Nanobody replacements at a bacterial glutaredoxin surface

The target is a bacterial glutaredoxin, and the binder is a nanobody; residues are numbered sequentially along each chain.

Target sequence: MRQAEVVVYLSRSCFYCIRAKHLLHNKGVSYASIIVDSDPALWDEMEARSGRSTVPQIFIDKHPIGGFSDMAELDRQGLLNPLLFPTTD

Starting binder sequence: QVQLVESGGGLVQAGGSLRLSCVVSGSVPRHHVTGWYRQAPGKQRELVAAIQGDDMTVYVDSVKGRFTISKDNAKKTVYLQMNSLKPEDTADYFCNLIQINLGGATVWGQGTQVTVSS

Here is the predicted structure of the unmutated complex.
Amino acid sequence: MRQAEVVVYLSRSCFYCIRAKHLLHNKGVSYASIIVDSDPALWDEMEARSGRSTVPQIFIDKHPIGGFSDMAELDRQGLLNPLLFPTTD
Amino acid sequence: QVQLVESGGGLVQAGGSLRLSCVVSGSVPRHHVTGWYRQAPGKQRELVAAIQGDDMTVYVDSVKGRFTISKDNAKKTVYLQMNSLKPEDTADYFCNLIQINLGGATVWGQGTQVTVSS
Repeated sequence: MRQAEVVVYLSRSCFYCIRAKHLLHNKGVSYASIIVDSDPALWDEMEARSGRSTVPQIFIDKHPIGGFSDMAELDRQGLLNPLLFPTTD
Repeated sequence: QVQLVESGGGLVQAGGSLRLSCVVSGSVPRHHVTGWYRQAPGKQRELVAAIQGDDMTVYVDSVKGRFTISKDNAKKTVYLQMNSLKPEDTADYFCNLIQINLGGATVWGQGTQVTVSS
């Protein structure tokens, strides 16, 4: 079992970004933060990858997971742990 | 609106195979996760397998190596190939679709019964 690559686009003054980080922390997951504040190129990158111009945007093994509410629903459905900790076959 | 219709359930002897189909219709969002879940009598519904995009698949340990999730984008259908079936696999099987960037809004199918006799 390995940890997936987790990347989060976020801003510093974002309530749902704090909640997304809290959820990932509770799972024991290391993640990369891309802070988009005052950086139009990073906002454009996020929108190109996710189709959305809002933060947070979470990617697990390069797959778009959406924002906090999307990730929380994956967790309620039992999908988040297997996405974060895929088996190595 | 997204709608899901399962088919392919039935009665099968242990060691046998079935293929479940989940036909997806309506306005499906760009990013979504489709999964198969099962619920045995008296138990909670549990994840079996899920697929996102063309290449990310997830399986629970109890079905790994026996079940395969796949999809046919032209037919808008997600499949669960179930091989080496065991009596413990007996359950109602449901597909769902989780709509990414829509708050994880989830649509469920009606279910299809799989019964595995010893």

Everything said here about structure and binding is computed by a prediction model, not measured, and may not reflect real binding.

1. The first mutant combines D55A/V58I/N96F/G103L, and the starting design is the reference. With D55A/V58I/N96F/G103L installed, the binder will prove far inferior, by prediction. In the reference, D55 in CDR2 hydrogen-bonds to target H63, and alanine gives that up. I58 keeps the packing of V58 against target P82 and L83. In CDR3, F96 gains packing on target L79, while L103 adds contact with target S69 and keeps its backbone hydrogen bond to D70. The lost polar contact at H63 may contribute, but four replacements arrive together and none can be blamed alone. The reference stays.

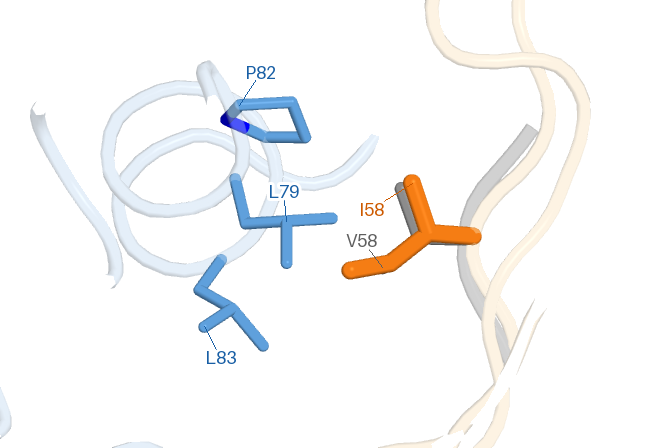
Close-up of V58I, with the old side chain in gray, the new one in orange and target residues L79, P82 and L83 in blue. In every panel, a dashed line is a polar contact in that particular model; only those that persist from model to model count as bonds in the text.

2. Next comes H31V, in CDR1. I'd call H31V a loser for binding the target, at least as modelled. The H31 side chain hydrogen-bonds to the backbone of target S50 and also rests against target P64. V31 keeps the contact with P64 but has no polar group to replace the hydrogen bond, which plausibly costs something. Elsewhere, Q52 no longer packs on target H63, N101 loses its hydrogen bond to target Q57, and I100 gains contact with D70. The reference is unchanged.

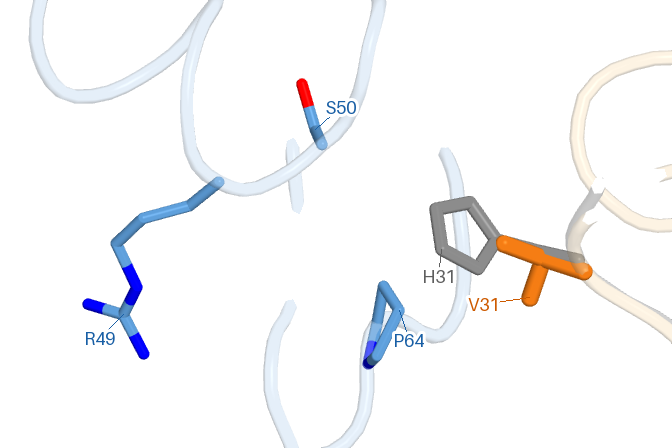
Close-up of H31V, with target residues R49, S50 and P64.

3. The third mutant carries G104M, in CDR3. Modeling suggests that, upon G104M, the binder loses a great deal of affinity for the target. G104 offers its backbone to target D70, as do its neighbors L102 and G103. With methionine in place, all three of these hydrogen bonds disappear, and M104 finds no lasting target contact of its own. Y37 picks up a hydrogen bond to the backbone of Q77. A likely reading is that a bulky side chain here disturbs the close approach of this loop to D70. G104 stays in the reference.

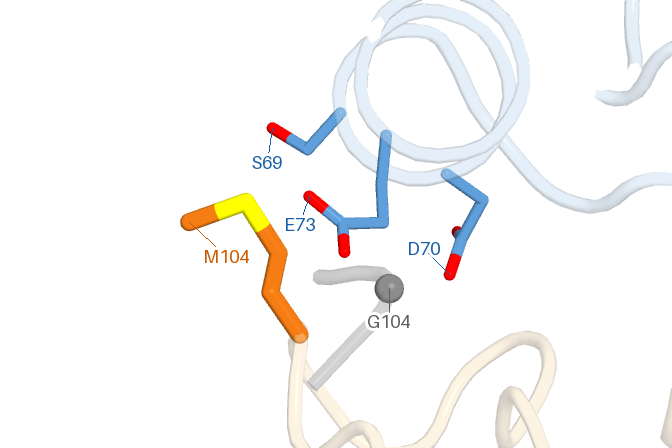
Close-up of G104M, with target residues S69, D70 and E73.

4. Now I98T, also in CDR3. With I98T installed, the binder will prove a far inferior one, according to the model. I98 is a greasy side chain set against target L74 and Q77. Threonine is smaller and more polar, so it probably offers L74 a poorer partner. The model doesn't settle on a placement for this mutant, so its new contacts can't be read. The reference keeps I98.

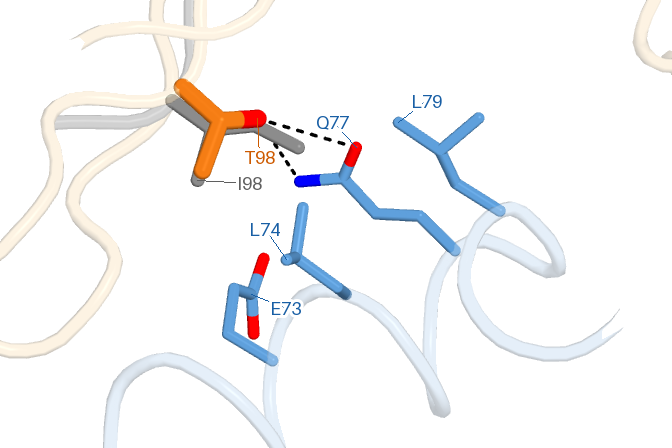
Close-up of I98T, with target residues E73, L74, Q77 and L79.

5. The next replacement is Q99H. I'd call Q99H a clear loser for binding the target, on the model's evidence. This is a large drop for a residue at the margin of the interface: both Q99 and H99 only just reach target D70. The mutant loses the hydrogen bond from H31 to the backbone of S50 and gains one from Y37 to the backbone of Q77. These contacts don't explain the size of the effect, and I'd leave the cause open. Q99 remains.

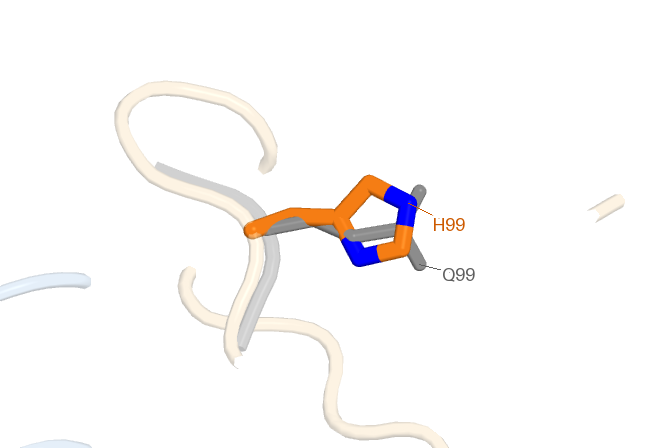
Close-up of Q99H, where no target residue is close enough to be drawn.

6. This mutant combines V33L/I100T/G104F/T106S. Modeling suggests that, upon V33L/I100T/G104F/T106S, the binder loses much of its affinity for the target. In the reference, V33 makes only slight contact with target L74 and L79, I100 packs on target I65, G104 hydrogen-bonds through its backbone to D70, and T106 hydrogen-bonds to E73. The mutant's position on the target is too uncertain to say what replaces them. Threonine is a more polar partner for I65 and phenylalanine is far bulkier than glycine, so either could hurt, but the set doesn't separate them. The reference stands.

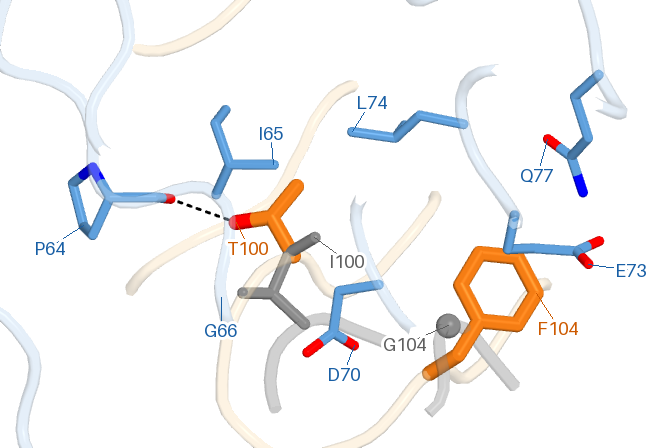
Close-up of G104F and I100T, with target residues P64, I65, G66, D70, E73, L74 and Q77.

7. Q52N shortens a CDR2 side chain while keeping its amide. With Q52N installed, the binder will prove a much inferior one, the model predicts. Q52 lies against target H63 and its side chain hydrogen-bonds to the backbone of P64. Asparagine has the same chemistry on a shorter stem, so it may simply fall short of this strand. No reliable arrangement emerges for the mutant, which leaves that as an inference. Q52 is retained.

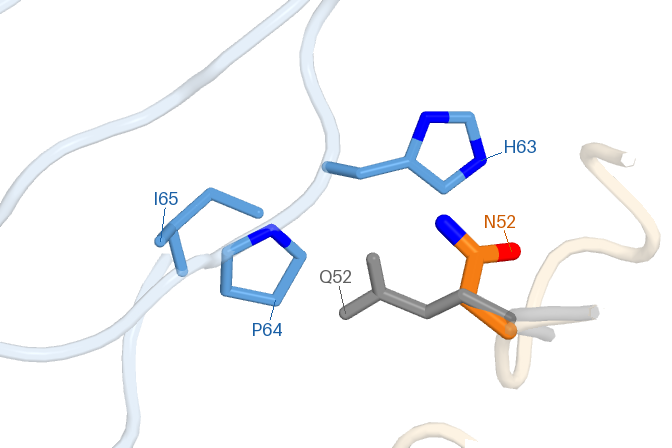
Close-up of Q52N, laid onto the earlier design's pose, with target residues H63, P64 and I65.

8. V33I enlarges a CDR1 side chain by one carbon. I'd call V33I a winner for binding the target, as predicted. V33 only grazes target L74 and L79, whereas I33 packs properly on both. The extra hydrophobic surface suits these two leucines, which is the likely source of the gain. H31 loses its hydrogen bond to the backbone of S50 here, so that bond doesn't seem indispensable. V33I is carried forward, and the new reference contains it.

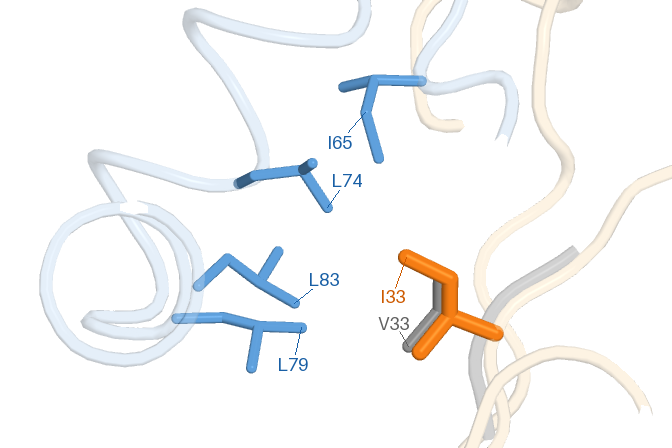
Close-up of V33I, with target residues I65, L74, L79 and L83.

9. N101G removes a side chain from CDR3. Modeling suggests that, upon N101G, the binder gains affinity for the target. N101 packs on target R52, hydrogen-bonds to Q57, and uses its backbone to hydrogen-bond with R52 and D70. G101 keeps only the backbone hydrogen bonds. The contact list alone would not foretell a gain; perhaps glycine's flexibility lets the loop settle more comfortably. G101 joins I33 in the reference.

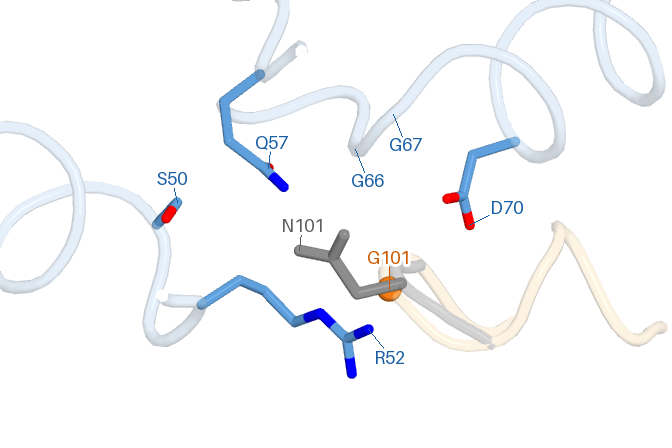
Close-up of N101G, with target residues S50, R52, Q57, G66, G67 and D70.

10. The next mutant combines Q52M/M56L/T57I/L102Y. With Q52M/M56L/T57I/L102Y installed, the binder will prove a superior one, in the model's estimate. M52 exchanges the hydrogen bond of Q52 for packing on both target H63 and P64. L56 keeps the contacts of M56 with H63 and L83, and residue 57 has no steady target contact before or after. Y102 adds packing on R52 while its backbone still hydrogen-bonds to D70. The added nonpolar and aromatic contact may help, but the credit belongs to the group. All four replacements enter the reference.

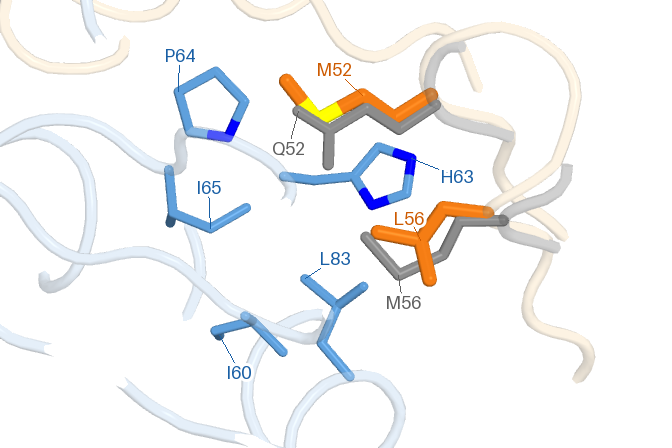
Close-up of M56L and Q52M, with target residues I60, H63, P64, I65 and L83.

11. V58Y places a large aromatic ring in CDR2. I'd call V58Y a loser for binding the target, going by the prediction. V58 packs on target P82 and L83, but Y58 holds on to P82 only. Y37 also loses its packing on Q77, and K64 its hydrogen bond to T87. The ring is probably too bulky for a spot that valine fills neatly. V58 stays in the reference.

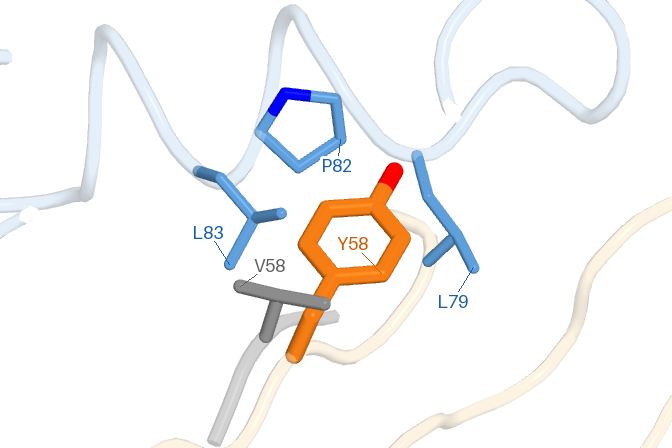
Close-up of V58Y, with target residues L79, P82 and L83.

12. Y102A trims the tyrosine that arrived two mutants ago. Modeling suggests that, upon Y102A, the binder roughly retains its affinity for the target. Y102 packs on target R52 and hydrogen-bonds through its backbone to D70. A102 loses the first contact and keeps the second, since alanine still has that backbone. The ring's contact with R52 therefore seems to add little. The reference keeps Y102.

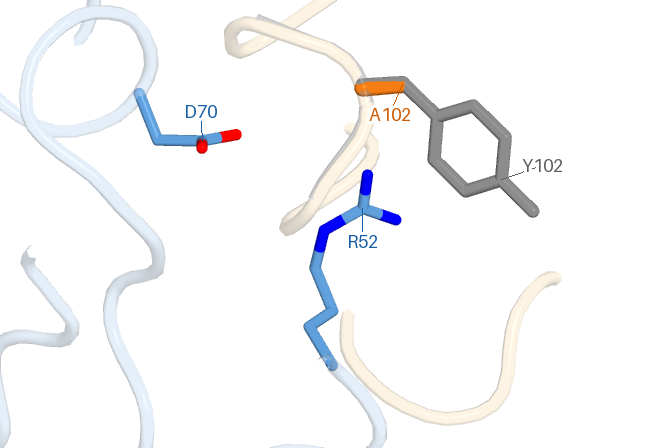
Close-up of Y102A, with target residues R52 and D70.

13. L56Y puts a tyrosine in CDR2. With L56Y installed, the binder will prove about equivalent, as modelled. L56 packs on target H63 and L83. Y56 keeps both, adds packing on I60 and D61, and hydrogen-bonds to D61 and to the backbone of L83. Meanwhile M52 trades its contact with P64 for one with I65. The richer contacts bring no predicted gain, perhaps because they are offset by costs the contacts don't show. L56 stays.

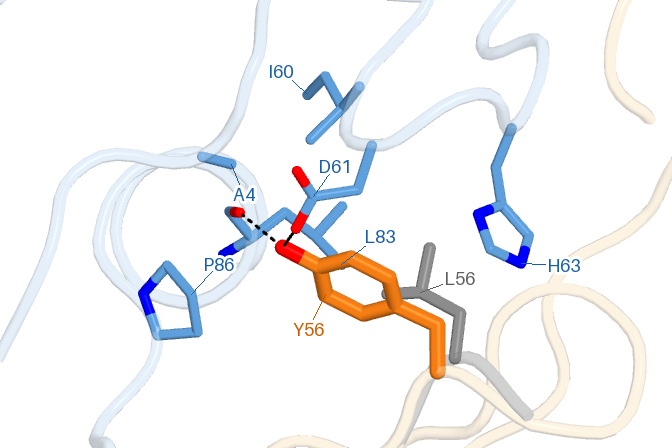
Close-up of L56Y, with target residues A4, I60, D61, H63, L83 and P86.

14. A50I enlarges another CDR2 side chain. I'd call A50I neutral for binding the target, to within the model's resolution. A50 packs on target L79, and I50 extends that to L83. In exchange, Y37 loses its hydrogen bond and packing at Q77, and V58 loses contact with L83; R30 gains a hydrogen bond to the backbone of target A48. The extra hydrophobic contact is probably balanced by what its neighbors give up. A50 remains in the reference.

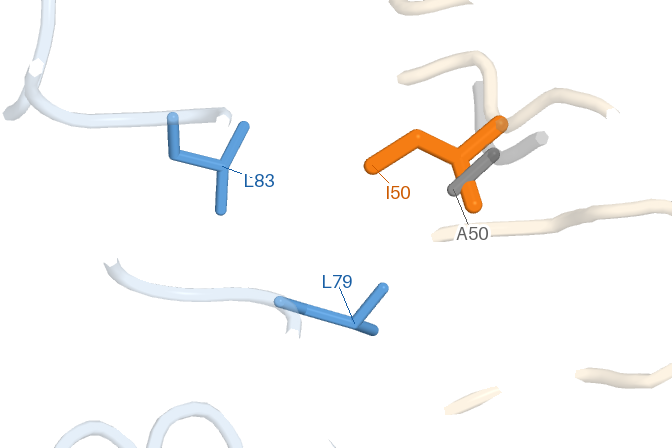
Close-up of A50I, with target residues L79 and L83.

15. This mutant combines D55F/L56H/G101V/T106S. Modeling suggests that, upon D55F/L56H/G101V/T106S, the binder loses affinity for the target by a wide margin. The reference has D55 hydrogen-bonded to target H63, L56 packed on H63 and L83, G101 using its backbone to bond R52 and D70, and T106 hydrogen-bonded to Q77. The model gives no dependable placement for the mutant. Phenylalanine cannot replace the charged, polar end of D55, which may matter, but the four effects remain tangled. The reference is unchanged.

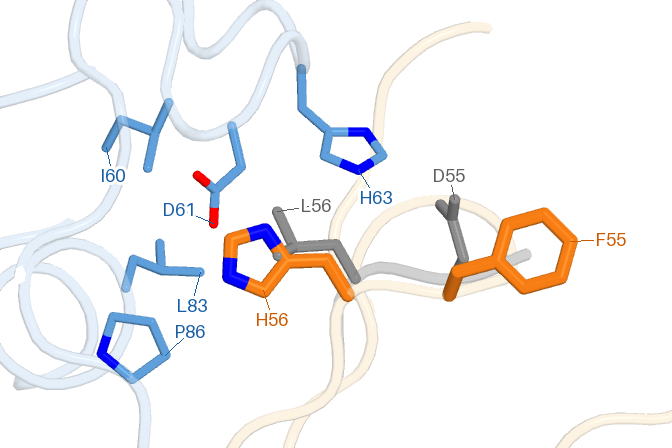
Close-up of L56H and D55F, with target residues I60, D61, H63, L83 and P86.

16. The last mutant combines H31Y/D55S/I100L/G103T. With H31Y/D55S/I100L/G103T installed, the binder will prove far inferior, the model expects. Y31 still packs on target P64, S55 still hydrogen-bonds to H63, and L100 packs on I65 and also D70. T103, however, loses the backbone hydrogen bond of G103 to D70, and Y102 loses its own. N96 no longer hydrogen-bonds to Q77, while T106 turns to E73. The weakened hold on D70 is a plausible cause, though no single replacement is isolated. The reference remains as it was.

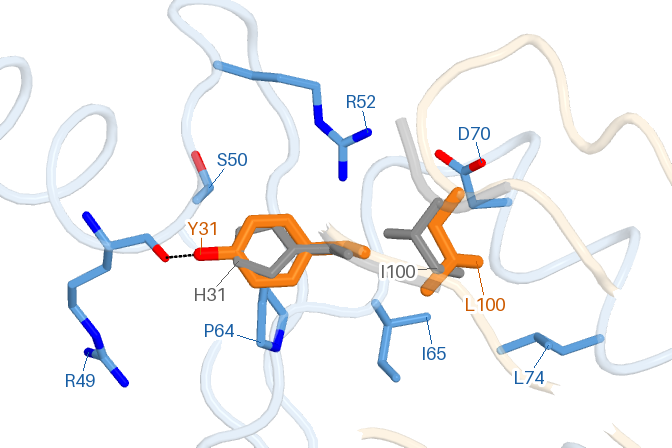
Close-up of I100L and H31Y, with target residues R49, S50, R52, P64, I65, D70 and L74.

The overall best is therefore the reference carrying V33I, N101G and Q52M/M56L/T57I/L102Y, predicted to be far better than the starting design.

Final binder sequence: QVQLVESGGGLVQAGGSLRLSCVVSGSVPRHHITGWYRQAPGKQRELVAAIMGDDLIVYVDSVKGRFTISKDNAKKTVYLQMNSLKPEDTADYFCNLIQIGYGGATVWGQGTQVTVSS

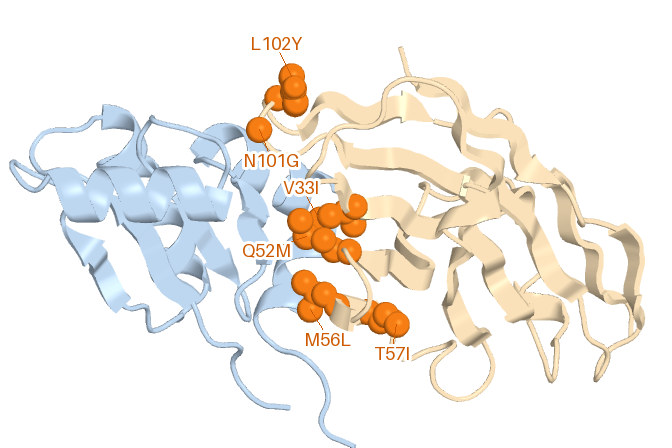
The whole final complex, with the target in pale blue, the binder in pale orange and the side chains that differ from the start as orange spheres.

What the predictions favor on this target is a greasy center flanked by a close-lying CDR3 loop. Near L74, L79 and Q77, isoleucine suits positions 33 and 98; threonine at 98 is to be avoided. Near P82 and L83, position 58 favors compact valine over tyrosine. Around D70, CDR3 works through its backbone: keep glycine at 104, avoid methionine there, and prefer glycine to asparagine at 101. Glycine at 103 looks sensible too, though its replacements were only tried in company.

Facing H63 and P64, position 52 wants a side chain with reach: asparagine fares badly, and methionine does well, if only as part of a group. Histidine is favored over valine at 31. Aspartate at 55 and isoleucine at 100 are reasonable to keep, but their replacements were never tested alone. Positions 50, 56 and 102 tolerate the single changes tried, so added contacts there are no promise of stronger predicted binding. Glutamine at 99 is best left alone, for reasons the contacts don't reveal.